The target is a bacterial ATP F0F1 synthase.

Target sequence: MDFLIAKVKGRSRPNHFKLLSDVTIFNFTISTDSCVEYDPGHNLDEDGWFKLSDFKTRPFCPDFIKNNQATAEFNQILSSSYKDIVYLCSFQNIGICFQKVTPSLYLNNPMLCFGENVTVEQTGRKIFINSLPDAIYIASQDILVFKNLATISSIFKGIDLLYKEATQEEVRTFLDEPFINLAANYSAEIVSKSNRKRIALAMDILSEMEEDVKNEMFNYIHTYCKHINYDPGQKQFSIADDVQLKFLLYGIEQKFYTTPYTHEKRLANSVQKLG

Starting minibinder: MEVTREEAEELGREVFREIEKVVPSRSGVVVDLEDGNLQLGIELENPEDLNEAVRIALRMIREFEEEVRRR

This is the structural model for those sequences.
Amino acid sequence: MDFLIAKVKGRSRPNHFKLLSDVTIFNFTISTDSCVEYDPGHNLDEDGWFKLSDFKTRPFCPDFIKNNQATAEFNQILSSSYKDIVYLCSFQNIGICFQKVTPSLYLNNPMLCFGENVTVEQTGRKIFINSLPDAIYIASQDILVFKNLATISSIFKGIDLLYKEATQEEVRTFLDEPFINLAANYSAEIVSKSNRKRIALAMDILSEMEEDVKNEMFNYIHTYCKHINYDPGQKQFSIADDVQLKFLLYGIEQKFYTTPYTHEKRLANSVQKLG
Amino acid sequence: MEVTREEAEELGREVFREIEKVVPSRSGVVVDLEDGNLQLGIELENPEDLNEAVRIALRMIREFEEEVRRR
Repeated sequence: MDFLIAKVKGRSRPNHFKLLSDVTIFNFTISTDSCVEYDPGHNLDEDGWFKLSDFKTRPFCPDFIKNNQATAEFNQILSSSYKDIVYLCSFQNIGICFQKVTPSLYLNNPMLCFGENVTVEQTGRKIFINSLPDAIYIASQDILVFKNLATISSIFKGIDLLYKEATQEEVRTFLDEPFINLAANYSAEIVSKSNRKRIALAMDILSEMEEDVKNEMFNYIHTYCKHINYDPGQKQFSIADDVQLKFLLYGIEQKFYTTPYTHEKRLANSVQKLG
Repeated sequence: MEVTREEAEELGREVFREIEKVVPSRSGVVVDLEDGNLQLGIELENPEDLNEAVRIALRMIREFEEEVRRR
């Protein structure tokens, strides 16, 4: 049986309540095969969705998902709580569908109410049901799919950790690595926001590498990135701008590959781990 | 799929009439139009029969959308 719950703001527990019973709010389809793993550097096509695996283990996964809360465990919402609803969760065949409730979804203008006589209604807060949810949790695969990380960050507090930015000091530390020869007119102060995020990921990747593995990685990057000068004697890449930095960071993330039949060198926009 | 404002208003009146037949209190639903698509609005001022009102409205909206899709 499909049902709708709402989260009510505040620190009190419980804070998720049943709003509607035996109703299917969203009418749409989605294929998880077309979803791509979340990557801060990836631009989705208009029909695309990100996915995040291993959702139950994440600190921002709601308790009702972690504990597999049954329908009967949700009390009916009190009318006094309606003004405090911050998001909706629809339990449907496709998964648990989430929609953010924002003040911009409320009508502040008078509405015409139709019946025997047309009246003007100036009161009430209304929640509009969007054609698509903001996120869907698919329990069979333990994945969360979504289009926009910023939109769902108010639903899943802490999910923005996937979008960690390196601090200014961390950026300086990274750019001081022995394998980087930084041009005089390029500095940590002008590194783009996007590259600050890539640096955070790169520092995590490098912290787990032994030195001989790093040397293999440098040779790998050099093989694919001819537009970045590499000195094999000094084991240094010359970095003069944000674009060169971006491609170095793509290499650290192992985003370059060669196709097996046509032997074309390519940059992966997204990856799905197969094994 | 493009729905005109006139079509959305007529559907809203039909939805209201059908809800009124089976729900004794005034329901808190409206039919609205956003970028050529029908949208259900739910007013949360404590109509005791909101559940049935939403079911009726969703059924009628989906039936109308099927008719438009056949155009």

All structures and outcomes here come from computed predictions and comparisons between them, not from measurements.

## Variant 1

The modeled complex suggests that D32F+R55K tightens binding relative to the start, making it the running best. On strand 1, Asp32 contacts only target Phe128, whereas Phe32 also reaches Met111 and Cys113, a nonpolar patch that may disfavor a charge. On helix 2, Lys55 trades arginine's hydrogen bonds to the target backbone for a salt bridge with target Asp22. Either mutation could supply the gain.

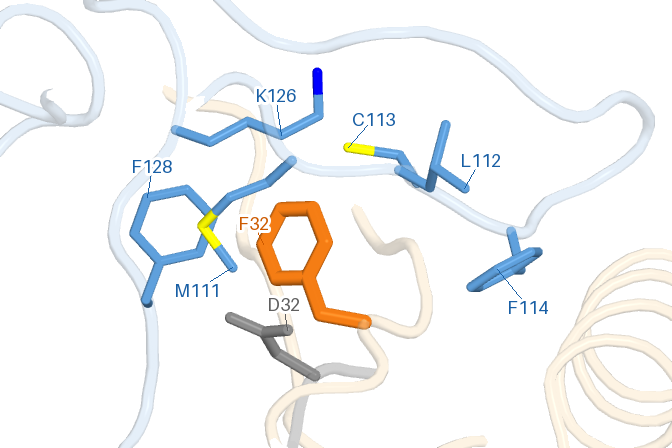
D32F near target Met111, Cys113 and Phe128, with the old side chain gray, the new one orange and target residues blue. Here and below, any dashes link polar atoms that lie close in one sampled model; the discussion ignores those that don't recur across predictions.

## Variant 2

For E45W+R62I, predicted binding is greatly diminished. The mutations remove loop residue Glu45's salt bridge with target Arg125 and helix 2 residue Arg62's hydrogen bonds to the backbone of target Thr24 and Ile25. Neither hydrophobic replacement can reproduce these bonds, and no reliable pose emerges.

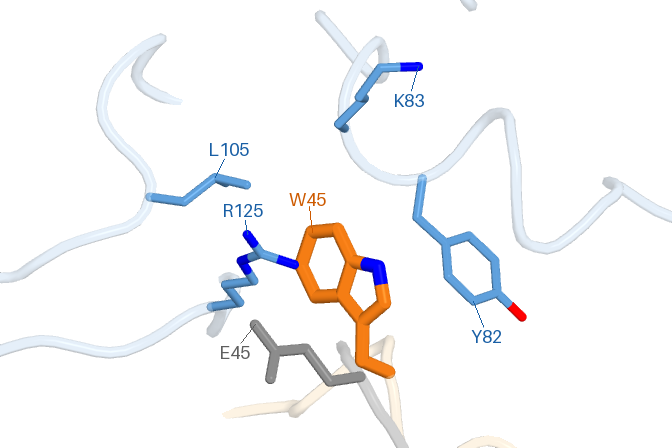
E45W near target Tyr82 and Arg125.

## Variant 3

The takeaway for F16E+N51T is that predicted binding deteriorates. On helix 1, Phe16 rests against target Glu116, while Glu16 finds no lasting partner, perhaps because like charges repel. On helix 2, the shorter Thr51 loses asparagine's hydrogen bond to the backbone of target Ser21 and only grazes Leu20 beside it.

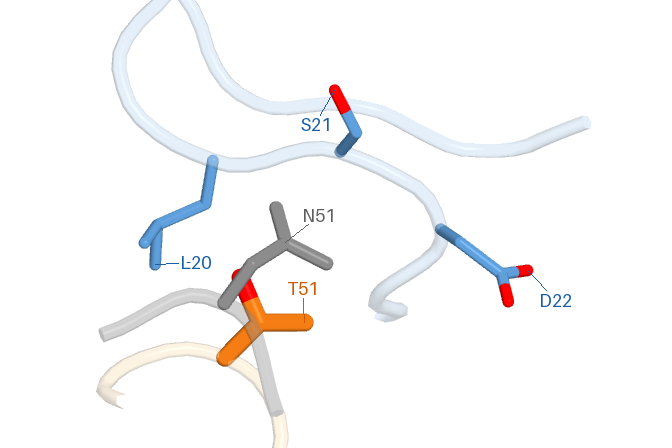
N51T beside target Leu20, Ser21 and Asp22.

## Variant 4

Carrying V31W+E34F, the binder is predicted to bind worse than the running best. Both new strand 1 rings find partners, Trp31 at target Phe114 and Phe34 at target Met111. However, backbone hydrogen bonds from Val31 to target Phe114 and from binder Arg13 to target Gly115 disappear, which may outweigh the added packing.

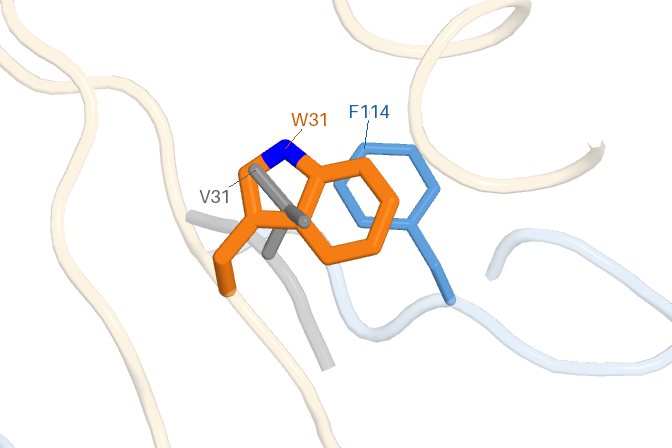
V31W beside target Phe114.

## Variant 5

A8M+E9D is predicted to lower affinity. On helix 1, Ala8 and Glu9 both lie against target Phe114, with Glu9 also reaching target Val118. The longer Met8 and shorter Asp9 merely brush the target, and the binder shifts position, suggesting that side-chain length matters here.

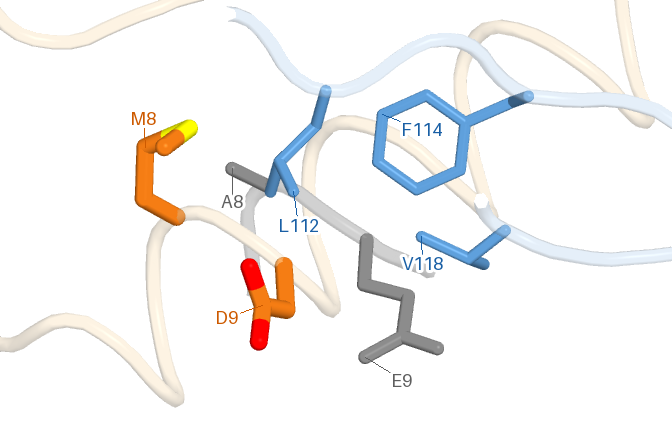
A8M+E9D near target Leu112, Phe114 and Val118.

## Variant 6

Modeling suggests that R5L+A8Y loosens binding sharply. In the running best, these helix 1 positions both contact target Phe114, and Arg5 also covers target Leu112. Tyrosine may be too large for alanine's space, but the variant's placement is too uncertain to tell.

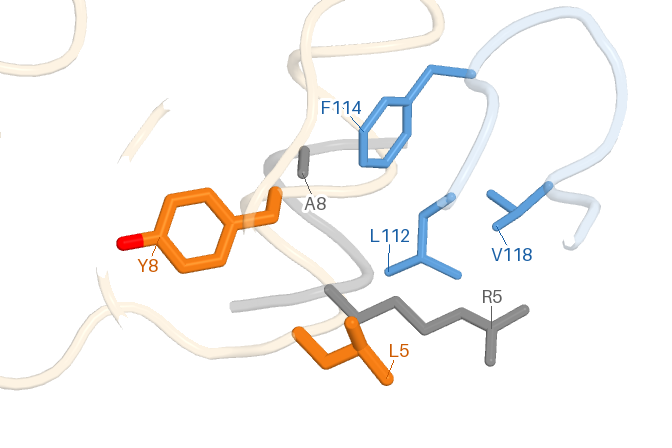
R5L+A8Y near target Leu112 and Phe114.

## Variant 7

With N37Q+I42Q on strand 2, computed binding is diminished. Gln37 gains contacts with target Asn130 and Ser131. Polar Gln42 gives up isoleucine's packing on target Ile129, and its backbone partner on the target changes from Ile127 to Arg125. This altered pairing, along with lost contacts at binder Arg5 and Ala8, may explain the decline.

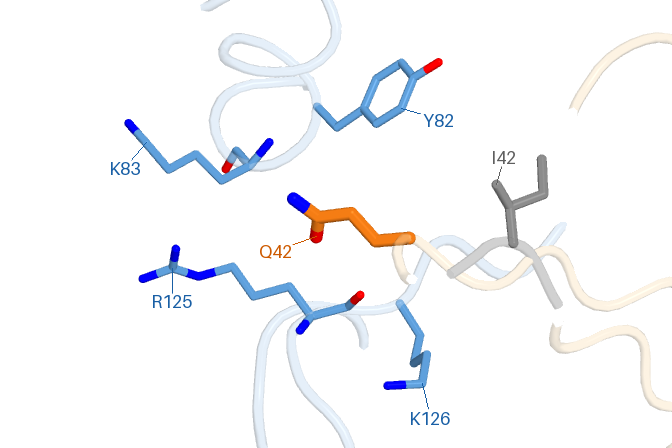
I42Q near target Tyr82 and Arg125, with the old binder laid onto the new pose.

## Variant 8

For G41L+R62S, the takeaway is a steep drop in predicted binding, with no dependable pose. Gly41 on strand 2 skims target Ile127 and Phe128, where a side chain might obstruct strand pairing. Ser62 is probably too short to keep arginine's hydrogen bonds to target Thr24 and Ile25.

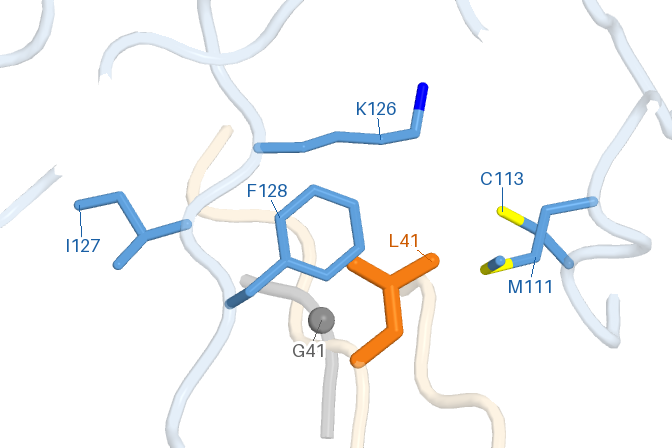
G41L near target Ile127 and Phe128.

## Variant 9

Carrying E9Q+G41Y, the binder is expected to bind far worse than the running best, and it cannot be placed reliably. Bulk at position 41 again may crowd the target strand. Still, replacing Glu9, which contacts target Phe114 and Val118, could share the blame.

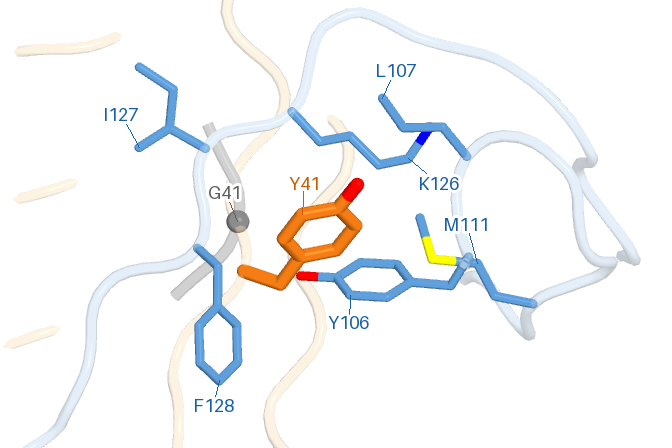
G41Y near target Met111, Ile127 and Phe128.

## Variant 10

L38S+K55Y is modeled as strongly affinity-lowering and yields no trustworthy pose. Tyrosine cannot maintain Lys55's salt bridge with target Asp22. Leu38 on strand 2 has no persistent target contact in the running best, so the contacts do not explain any effect of serine there.

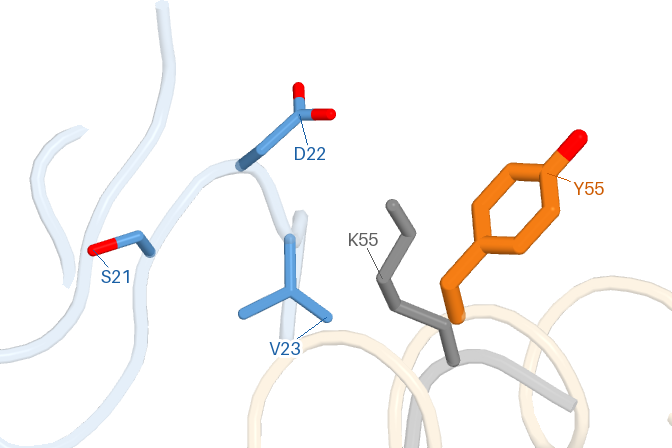
K55Y near target Ser21, Asp22 and Val23, with the variant laid onto the earlier design's pose.

## Variant 11

The prediction suggests that L40F+E43W greatly loosens binding, leaving the pose unresolved. On strand 2, Leu40 packs against target Ile129 and pairs with its backbone, while Glu43 lies against target Lys126. Two large rings may disrupt this pairing, and tryptophan also removes a negative charge beside the lysine.

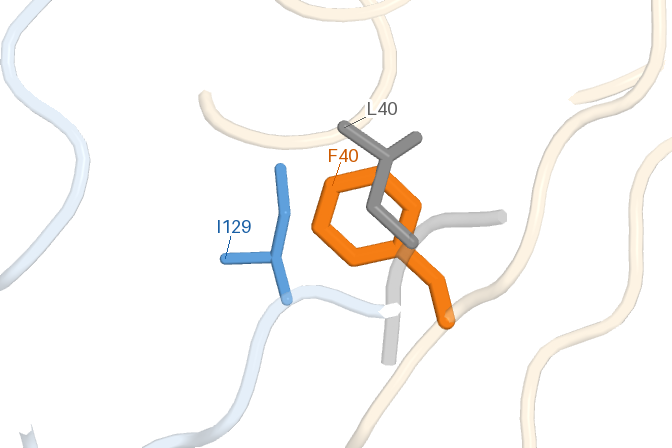
L40F beside target Ile129.

## Variant 12

In mutant A8W+E9V, predicted binding is reduced. Unlike alanine, Trp8 holds no stable target contact, and Val9 retains only a light touch on target Phe114. Binder Arg5 and Arg13 lose contacts too, again suggesting that helix 1 fits better with a small residue at 8 and a long one at 9.

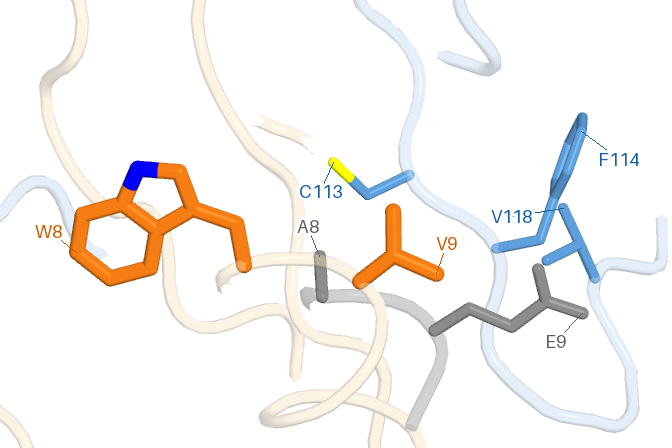
A8W+E9V near target Phe114 and Val118.

## Variant 13

The upshot of A8I+F16V is that modeled binding deteriorates. Val16 contacts target Phe114 and Gly115 instead of Glu116, while Ile8 only skims the Phe114 ring that alanine rests on. Binder Arg13 also loses its backbone bond to target Gly115, so these branched residues may unsettle helix 1.

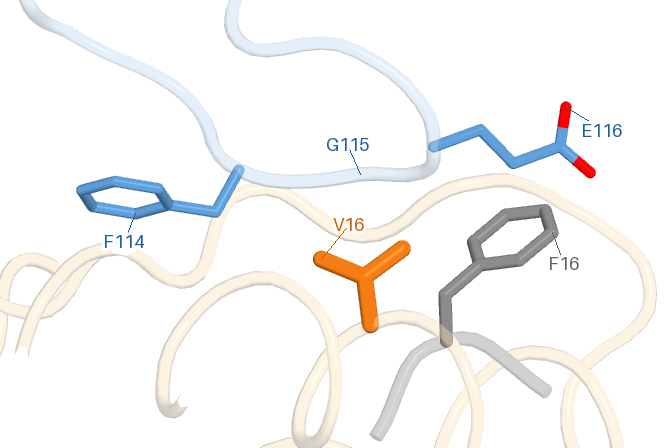
F16V beside target Phe114, Gly115 and Glu116.

## Variant 14

Carrying F32G+I42V, the binder is predicted to bind far better and becomes the running best. Gly32 surrenders the ring's packing on target Met111, Cys113 and Phe128. Val42 keeps the backbone bond to target Ile127 but no longer contacts Ile129. Meanwhile, binder Gln39 gains packing on target Phe128 and a hydrogen bond to target Asn130. Smaller side chains may let the strands settle better, though the contacts do not fully explain so large a gain.

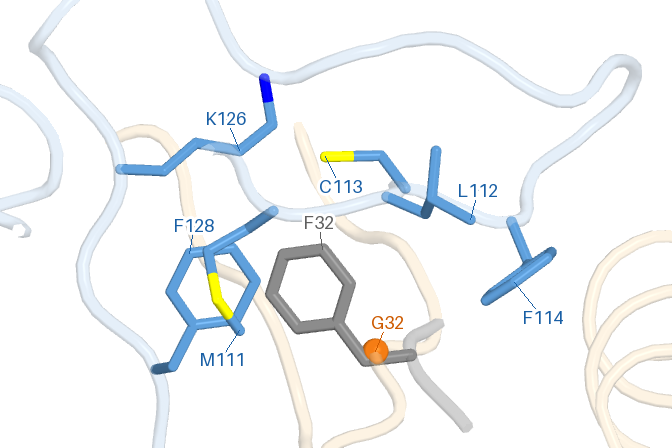
F32G near target Met111, Cys113 and Phe128.

## Variant 15

E43D+P47L is predicted to enhance affinity, and both mutations are carried forward. Glu43 forms a salt bridge with target Lys126, while the shorter Asp43 bridges to both Arg125 and Lys126. On helix 2, Leu47 replaces proline's glancing contact with target Tyr82 by nonpolar packing on target Leu19. Both changes plausibly help.

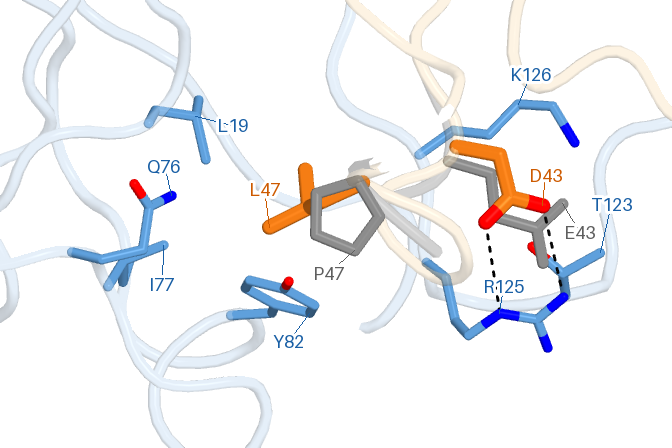
E43D+P47L near target Leu19, Tyr82, Arg125 and Lys126.

## Variant 16

The modeled complex suggests that G12S+R13S loosens binding severely. On helix 1, Ser12 adds packing and a hydrogen bond to the backbone of target Phe114, which glycine only grazes. However, Ser13 loses Arg13's backbone bond to target Gly115, and binder Glu9 leaves target Val118. The added side chain may displace the helix, although neither mutation is tested alone.

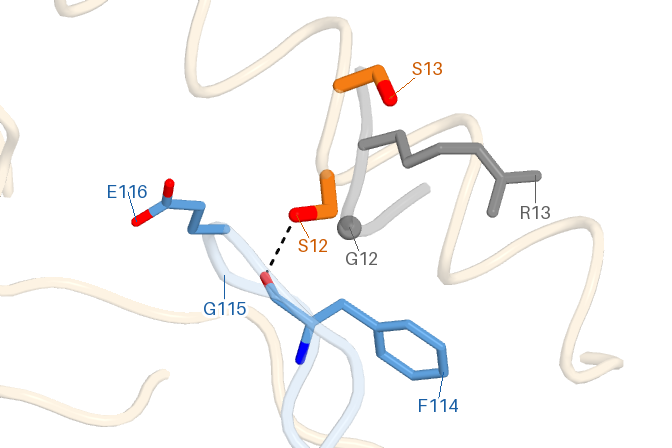
G12S+R13S beside target Phe114, Gly115 and Glu116.

## What the target favors

The best design overall is variant 15, which carries D32G+I42V+E43D+P47L+R55K and is predicted to bind far better than the start, with a confidently modeled interface.

Final sequence: MEVTREEAEELGREVFREIEKVVPSRSGVVVGLEDGNLQLGVDLENLEDLNEAVKIALRMIREFEEEVRRR

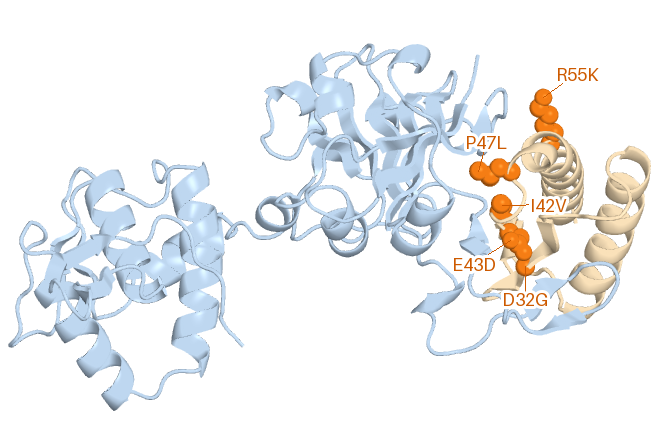
The final complex, with the target pale blue, the binder pale orange and side chains that differ from the start as orange spheres.

The predictions favor backbone pairing of binder Leu40, Val42 and Leu44 with target Ile129, Ile127 and Arg125. Around this pairing, they favor glycine at binder positions 32 and 41, a compact nonpolar residue at 42, and a short acid at 43 facing target Arg125 and Lys126.

On helix 2, the preferred design sets nonpolar Leu47, Val54 and Leu58 against target Leu19, Leu20 and Ile25, with polar bonds from binder Asn51, Lys55 and Arg62. Helix 1 fares best with small residues at 8 and 12 and its original Arg5, Glu9, Arg13 and Phe16 around the target's Phe114 region.

The predictions disfavor bulk at binder positions 8 and 41, uncharged replacements at 45, 55 and 62, and new packing that costs the backbone bonds to target Phe114 and Gly115. Because every variant combines two mutations, each single-position preference remains an inference.